# Side-chain substitutions in a minibinder against a bacterial DUF2769 protein

The target is a bacterial DUF2769 domain-containing protein.

Target sequence: MPKVAFSKENIGKCLCGECPVQVQSTCAKEKYAEAQKVQGMPTPEQVPGLYCSSGKATCQDLRWVEHCLCPGCLVWAENSLKTNHYCSRGSADQSE

Starting minibinder: SSERIRLILEILINLGQAAPREDALEIARIFHEFRKSGDYSRESFRRLLRAIERVMERNDLFPRYELIRDLYWRLRRLVQ

Here is the predicted structure of the unmutated complex.
């Protein structure tokens, strides 16, 4: 089982939508728009967030040198995560 | 833009890296409920500030304490 569950609850707790790494990404903005049309549980590919669960982002226009919010995220705290930039490094299972 | 939110996020990041986990978790939960409810009222910010203050009062010294205290005062000023 993955260290961080890929669930609607964790999607809602995730701060990636506000993160400087991602907030300016046209790719991520488009994924957010399409995700609103999904009935039921979206797939990891449809969610521009919760990379600590799902692994590296597929968007190519992230600004990964920007300030990462992961240590302040409720998902991070609840799951005792230790690192950051999961969007470029991979999931918590891969990097911790 | 939203300086108050930026300050909250900086406080959360520093608490997550430097404070006891349960204290950092408490503040992160309060902010999540804030976001979930969409209640960005002065009273919501004050509740968050009081929780941060309590964390600082019960933790004499931890790494980044002075930085977090500076961020807290800056946020408090903007909320008044």
């Amino acid at each position: 089982m993955p260290k961080v569950a890929f669930s609607k609850e964790n999607i809602g707790k995730c701060l990636c939508g506000e993160c400087p790494v991602q907030v300016q990404s046209t790719c991520a903005k488009e994924k957010y728009a399409e995700a609103q049309k999904v009935q039921g549980m979206p797939t990891p590919e449809q969610v521009p967030g919760l990379y600590c669960s799902s692994g590296k982002a597929t968007c190519q226009d992230l600004r990964w040198v920007e300030h990462c919010l992961c240590p302040g995220c409720l998902v991070w705290a609840e799951n005792s995560l230790k690192t950051n930039h999961y969007c470029s490094r991979g999931s918590a299972d891969q990097s911790e | 833009s939203s300086e108050r939110i930026r300050l909250i996020l900086e406080i959360l990041i520093n608490l997550g890296q430097a404070a006891p986990r349960e204290d950092a978790l408490e503040i992160a939960r309060i902010f999540h409920e804030f976001r979930k409810s969409g209640d960005y009222s002065r009273e919501s910010f004050r509740r968050l500030l009081r929780a941060i203050e309590r964390v600082m009062e019960r933790n004499d010294l931890f790494p980044r304490y002075e930085l977090i205290r500076d961020l807290y005062w800056r946020l408090r000023r903007l909320v008044q």

All structures and changes in binding described here are predicted by computation, and none is an experimental measurement.

## Round 1: R35Q

The substitution R35Q, in the binder's second helix, sharply decreases predicted affinity. The arginine hydrogen-bonds to the backbone of target C14, packs against L15 and forms a salt bridge with E18, whereas the shorter, neutral glutamine keeps only the L15 contact. The whole binder also shifts: its L9 and L12 move onto target P71 and its G16 backbone bonds to target K82, while its L12, I13 and Q17 leave target G72, L69 and P71, respectively. This suggests that R35 helps hold the binder in place. The starting sequence remains the working design.

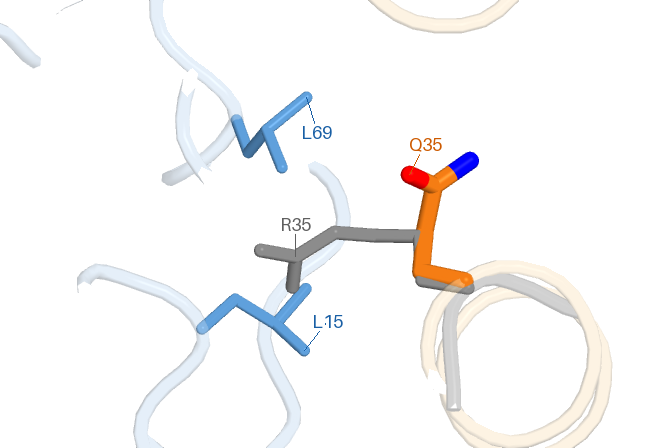
R35Q near target L15 and L69, with the old binder superimposed on the new pose, the old side chain in gray, the new one in orange and target residues in blue. Here and below, any dashes link polar atoms that lie close in one sampled model; the description keeps to bonds found in a majority of the models.

## Round 2: I13V

Predicted affinity increases with I13V, in the first helix. Isoleucine lies against target H67, L69 and P71; valine, one carbon smaller, retains L69 and P71 but gives up H67. Binder R35 also loses its salt bridge with target E18. These losses do not explain the gain, although a compact, β-branched side chain may simply fit this hydrophobic patch more easily. V13 enters the working design.

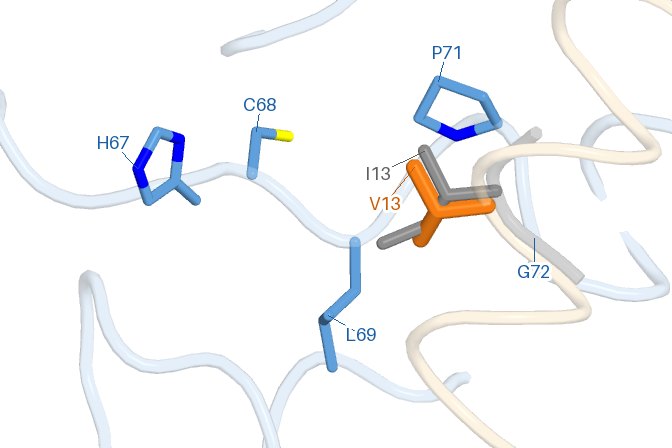
I13V beside target H67, L69 and P71.

## Round 3: P20S

In a binder loop, P20S leaves predicted affinity essentially unchanged. Neither proline nor serine has a lasting contact with the target, and the rigidity of the proline ring appears dispensable here. The working design keeps P20.

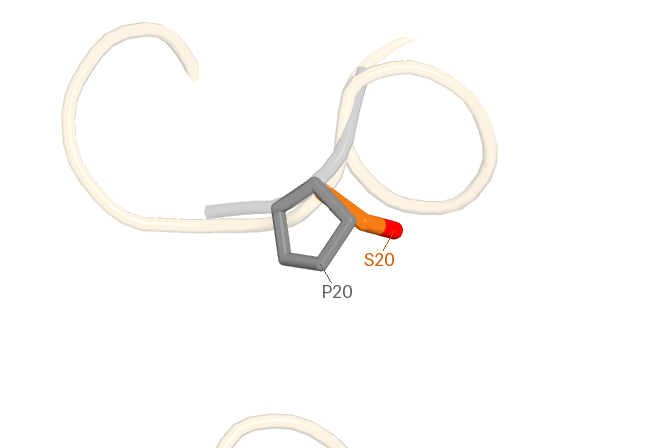
P20S, with no target residue near enough to be drawn.

## Round 4: R35H

R35H causes a large decrease in predicted affinity. Histidine makes a hydrogen bond to target E18, but abandons arginine's bond to the C14 backbone and its packing against L15. A short, mostly uncharged ring seems a poor replacement for a long cationic chain, even when it finds a polar partner of its own. R35 is retained.

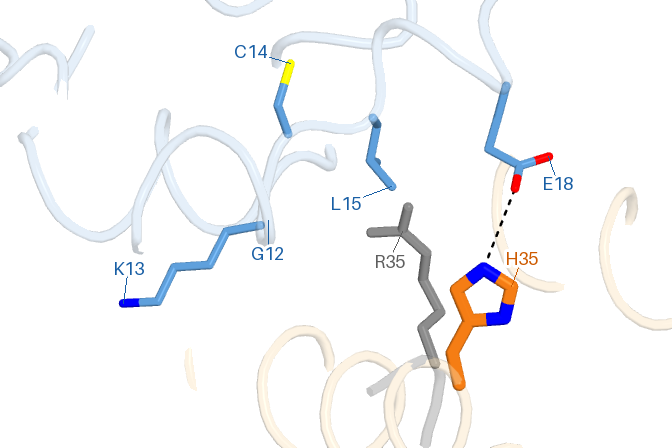
R35H among target C14, L15 and E18.

## Round 5: R35K

With R35K, predicted affinity holds about level. Lysine only grazes target C14, L15 and E18, without arginine's backbone hydrogen bond, so that bond alone cannot account for the effects of glutamine and histidine. The likelier requirement is a long, positively charged side chain near the acidic E18. As lysine offers no clear gain, the working design is unchanged.

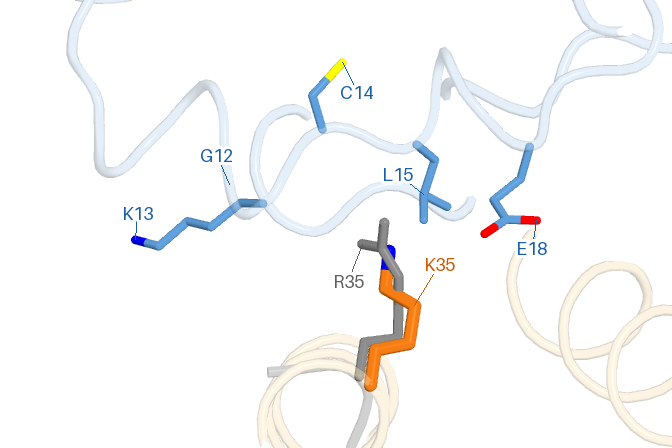
R35K near target C14, L15 and E18.

## Round 6: G16M

Predicted affinity decreases steeply when G16M adds a side chain to the first helix. Glycine makes only glancing contact with target P71 and W76, while methionine presses against P71, G72 and A77. Elsewhere, binder L9 gains contact with target E18 and binder E10 bonds to target H67, but binder Q17, R21 and L25 lose their respective contacts with target P71, S80 and E78. The added bulk probably acts as a wedge where the surfaces need to approach closely. Glycine stays.

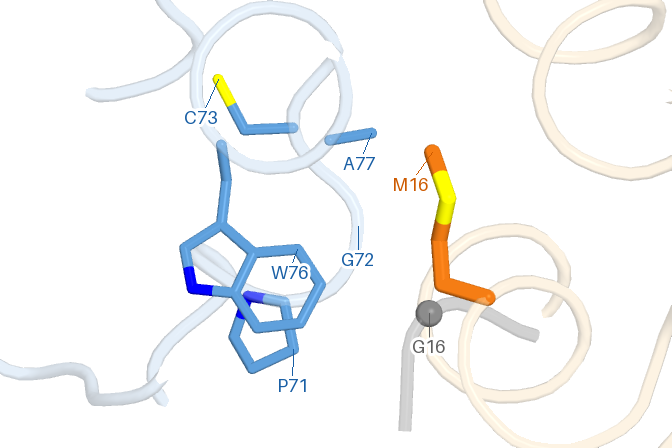
G16M against target P71, G72 and A77.

## Round 7: V13L

V13L, in the first helix, decreases predicted affinity. Valine packs against both L69 and P71 of the target, but leucine reaches only P71. Leucine is larger and branches farther from the backbone, which may prevent it from settling against L69. Since valine also outperforms isoleucine, the position seems to prefer a small hydrophobic residue, and V13 is kept.

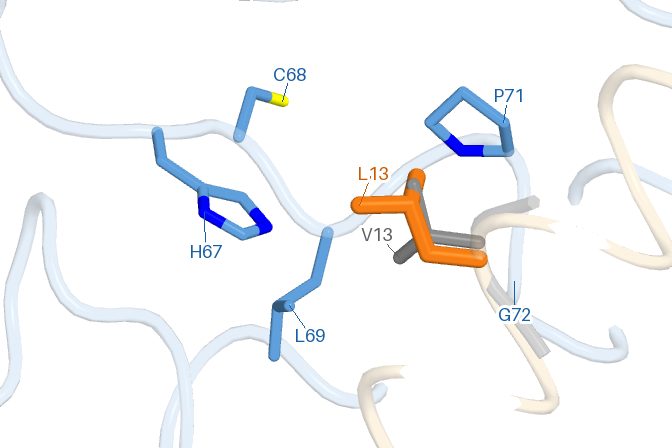
V13L beside target L69 and P71.

## Round 8: R35Q

Made this time in the design carrying V13, R35Q again decreases predicted affinity, though less severely than in round 1. The hydrogen bond to the target's C14 backbone disappears, and packing against L15 fades to a marginal touch. The result supports the inference that polarity without length and positive charge is insufficient here. The working design retains arginine.

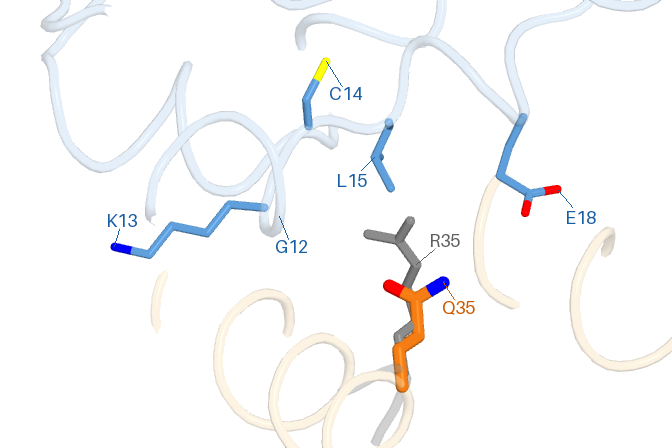
R35Q near target C14, L15 and E18.

## Round 9: R29Y

The second-helix substitution R29Y makes little difference to predicted affinity. In the working design, arginine rests against target L74 and forms a salt bridge with E78. Tyrosine preserves the packing but cannot supply the ion pair. Either the bridge contributes little, as is common for exposed charges, or the aromatic ring compensates for it. Tyrosine is not carried forward.

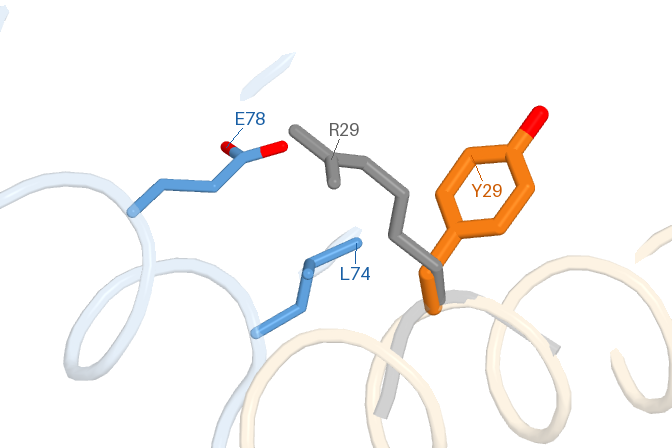
R29Y beside target L74 and E78.

## Round 10: R21M

A decrease in predicted affinity follows R21M, in the second helix. Arginine hydrogen-bonds to the backbone of target A77 and E78 and also to S80, where a target helix gives way to a loop. Carbonyl groups at the end of a helix are natural partners for a positive hydrogen-bond donor. Methionine has length but no such donor, and it makes no persistent contact. R21 remains.

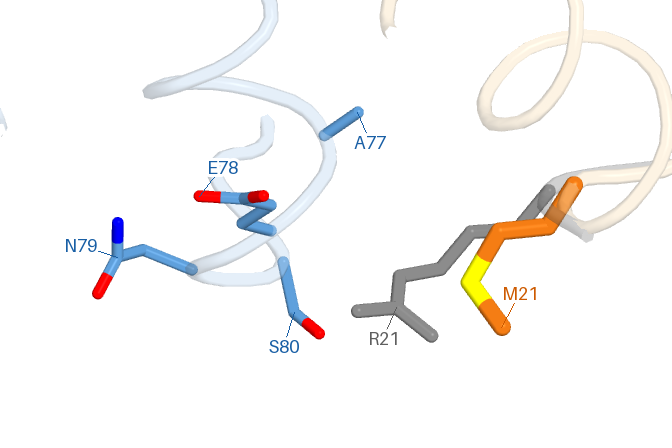
R21M near target A77, E78 and S80.

## Round 11: A28M

A28M, also in the second helix, increases predicted affinity. Alanine contacts only target L74, whereas methionine extends across G72, L74 and A77. The small target residues G72 and A77 plausibly leave room that a flexible hydrophobic chain can fill. In the first helix, binder L9 gains contact with target E18 and binder V13 loses contact with target P71. The working design now carries both V13 and M28.

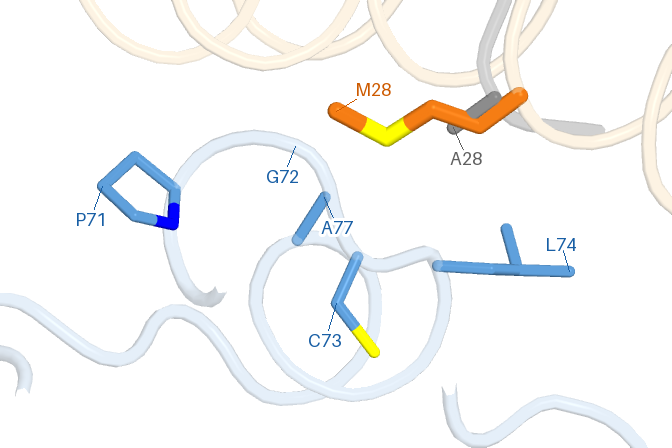
A28M against target G72, L74 and A77.

## Round 12: I5K

Predicted affinity is about the same after I5K, early in the first helix. Isoleucine scarcely reaches target E18, while lysine packs against it and forms a salt bridge. Binder E10 and V13 gain contacts with target H67 and P71, but binder L9 leaves target E18 and binder R29 loses its bridge to target E78. These changes may cancel, or the new ion pair may barely repay the cost of shedding water. The working design keeps I5.

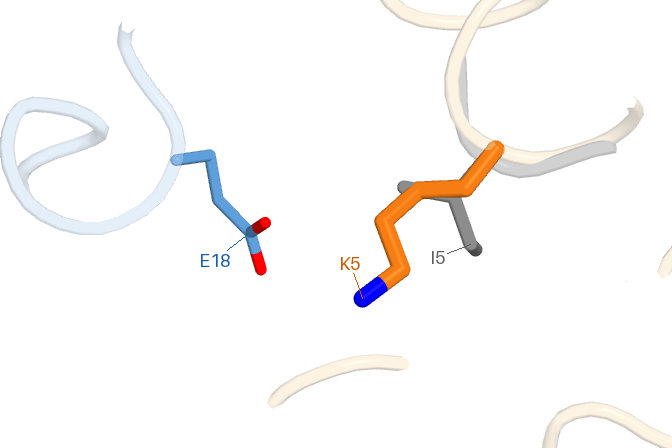
I5K beside target E18.

## Round 13: L12I

L12I, a first-helix exchange between isomers, decreases predicted affinity. Both side chains lie against target G72, so the visible differences are elsewhere. Binder R35 regains its salt bridge with target E18, but binder L9, R21 and R29 lose their respective contacts with target E18, S80 and E78. Branching next to the backbone may alter how the helix sits on the target, with effects that spread across the interface. Leucine is retained.

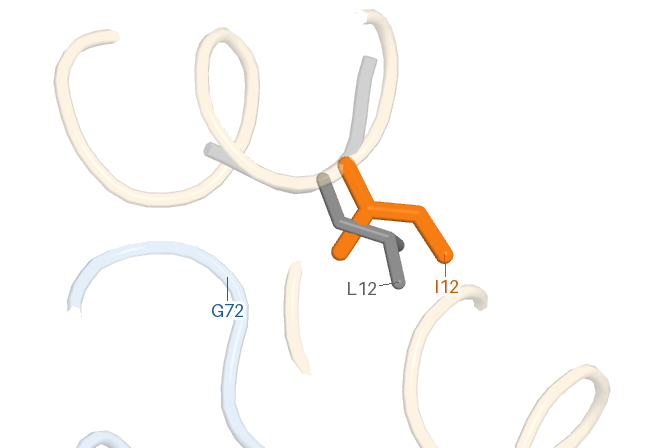
L12I against target G72.

## Round 14: L12H

No appreciable change in predicted affinity accompanies L12H. Histidine packs against target G72 as leucine does, and binder E10 gains a hydrogen bond to target H67. Glycine leaves the target backbone exposed, offering a surface on which a flat ring can plausibly rest. Position 12 thus appears not to require an aliphatic residue, but the working design stays as it is.

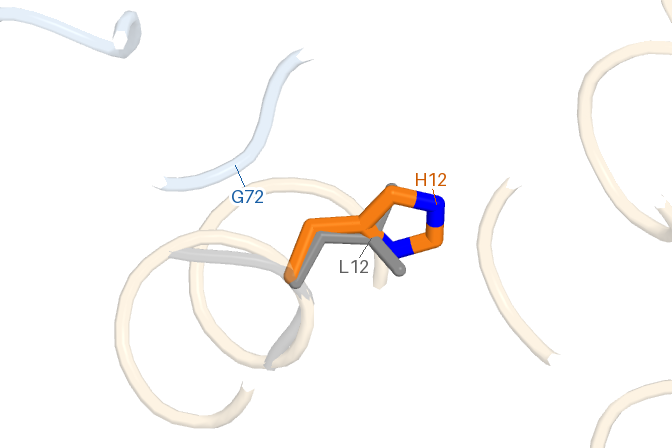
L12H against target G72.

## Round 15: M28I

Predicted affinity decreases with M28I, in the second helix. Isoleucine maintains methionine's contacts with target G72 and L74 but falls short of A77. Binder L9 also loses its packing against target L15 and E18, although binder V13 recovers target P71. Neither alanine nor isoleucine contacts A77, which suggests that methionine's advantage lies in its reach as well as its hydrophobicity. M28 stays.

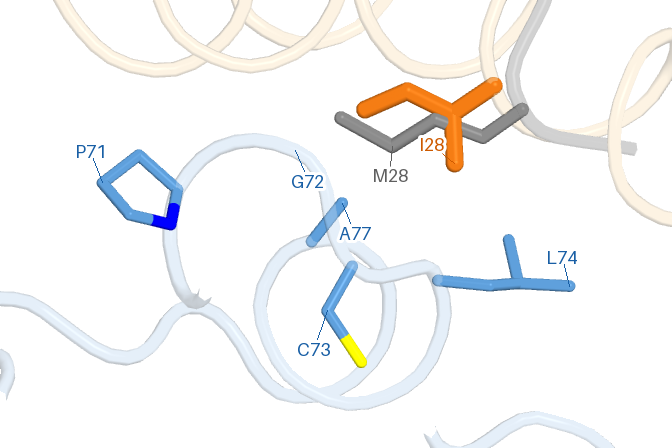
M28I near target G72, L74 and A77.

## Round 16: W73Y

W73Y, in the binder's fourth helix, has a negligible effect on predicted affinity. Neither aromatic residue engages the target consistently, so the exchange has no obvious means of altering the interface. The working design keeps its tryptophan.

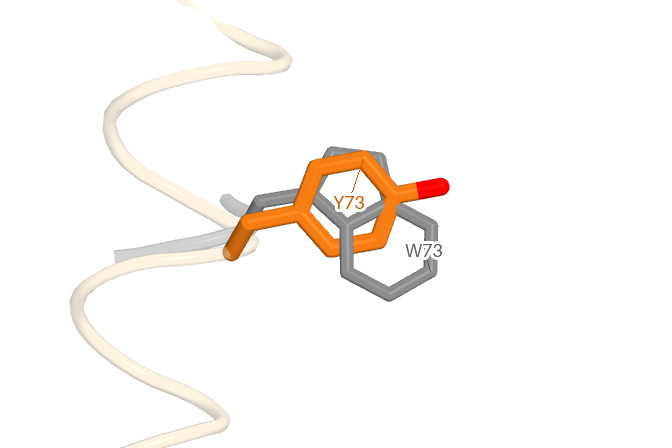
W73Y, with no target residue within drawing range.

## Round 17: L12Y

Back in the first helix, L12Y decreases predicted affinity by a wide margin. Leucine's packing against target G72 gives way to faint contact with P71 and G72, while binder V13 regains target P71. Because histidine is tolerated, a ring as such is unlikely to be the problem. Tyrosine may be too long to seat itself here, or its hydroxyl may lack a partner. L12 is retained.

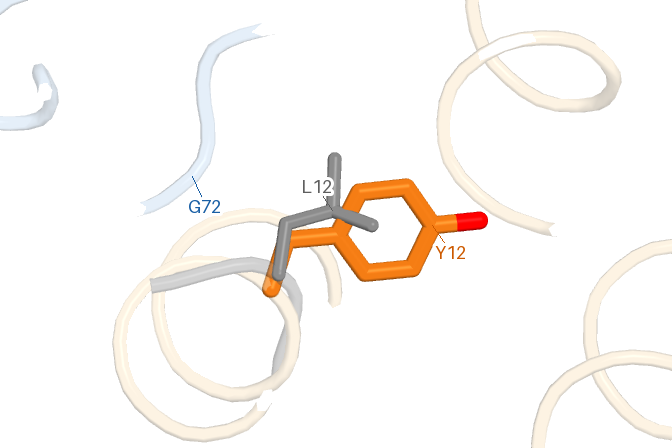
L12Y beside target G72.

## Round 18: R21N

The second-helix substitution R21N decreases predicted affinity. Asparagine can donate hydrogen bonds, yet it keeps none of arginine's bonds to target A77, E78 and S80 and finds no stable alternative. Binder L9 also leaves target E18, while binder V13 gains target P71. Taken with the methionine result, this suggests that position 21 needs both reach and a polar, probably positive, tip. Arginine remains in the working design.

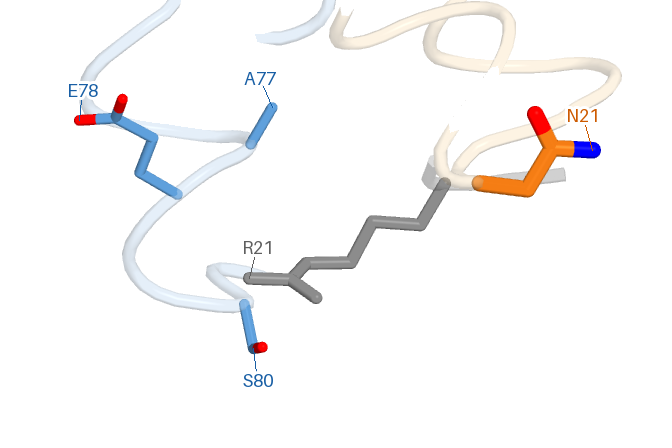
R21N near target A77, E78 and S80.

## Round 19: L12F

Predicted affinity remains much the same with L12F. Phenylalanine preserves leucine's packing against target G72, and no other contacts change. It differs from tyrosine only in lacking the hydroxyl, which points to that group, through its added length or polarity, as the source of the decrease in round 17. The working design keeps leucine.

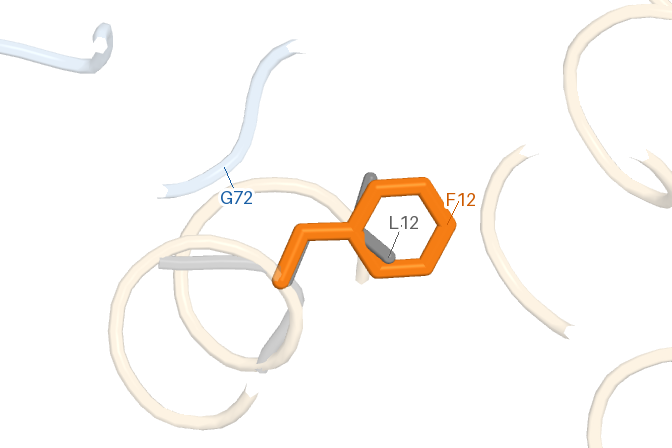
L12F against target G72.

## The resulting design

The best design overall carries I13V and A28M. Its predicted affinity is higher than that of the starting sequence, and its interface is modelled with confidence.

Final sequence: SSERIRLILEILVNLGQAAPREDALEIMRIFHEFRKSGDYSRESFRRLLRAIERVMERNDLFPRYELIRDLYWRLRRLVQ

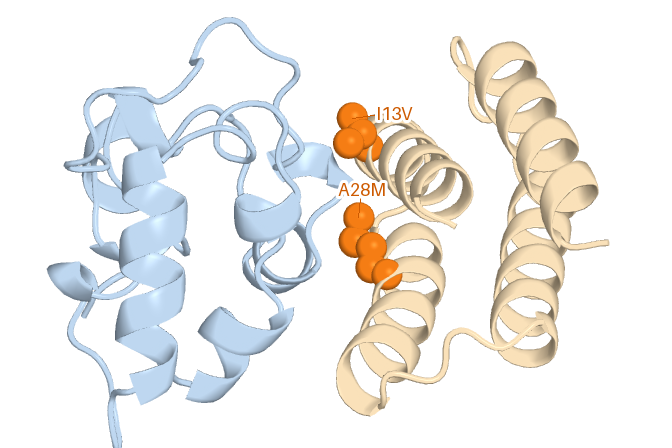
The final complex, with the target in pale blue, the binder in pale orange and the side chains changed by I13V and A28M as orange spheres.

## What the predictions favor against this target

The modelled interface rests on the binder's first two helices, which cover a largely nonpolar stretch of the target from L69 to A77. The predictions favor a long, flexible hydrophobic residue at binder position 28, where methionine spans target G72, L74 and A77, and a compact valine at position 13, against target L69. Position 12, over target G72, accepts leucine, histidine or phenylalanine. Binder L9, Q17, L25 and H32 add further packing, but their preferences are untested.

Long, basic side chains are favored on either side of this patch. Arginine is preferred at binder position 21, where it bonds to target A77, E78 and S80, and either arginine or lysine serves at position 35, near target C14, L15 and E18. The substitutions tried at binder positions 5, 20, 29 and 73 matter little, even when they make or break a salt bridge.

The predictions disfavor methionine's bulk in place of binder G16, isoleucine or especially tyrosine at position 12, the larger hydrophobic residues tried at position 13, shorter ones at position 28, and neutral replacements for R21 or R35. Additional contacts do not by themselves increase predicted affinity: the favored side chains appear to be those that fit the available space while leaving the binder's polar anchors in place.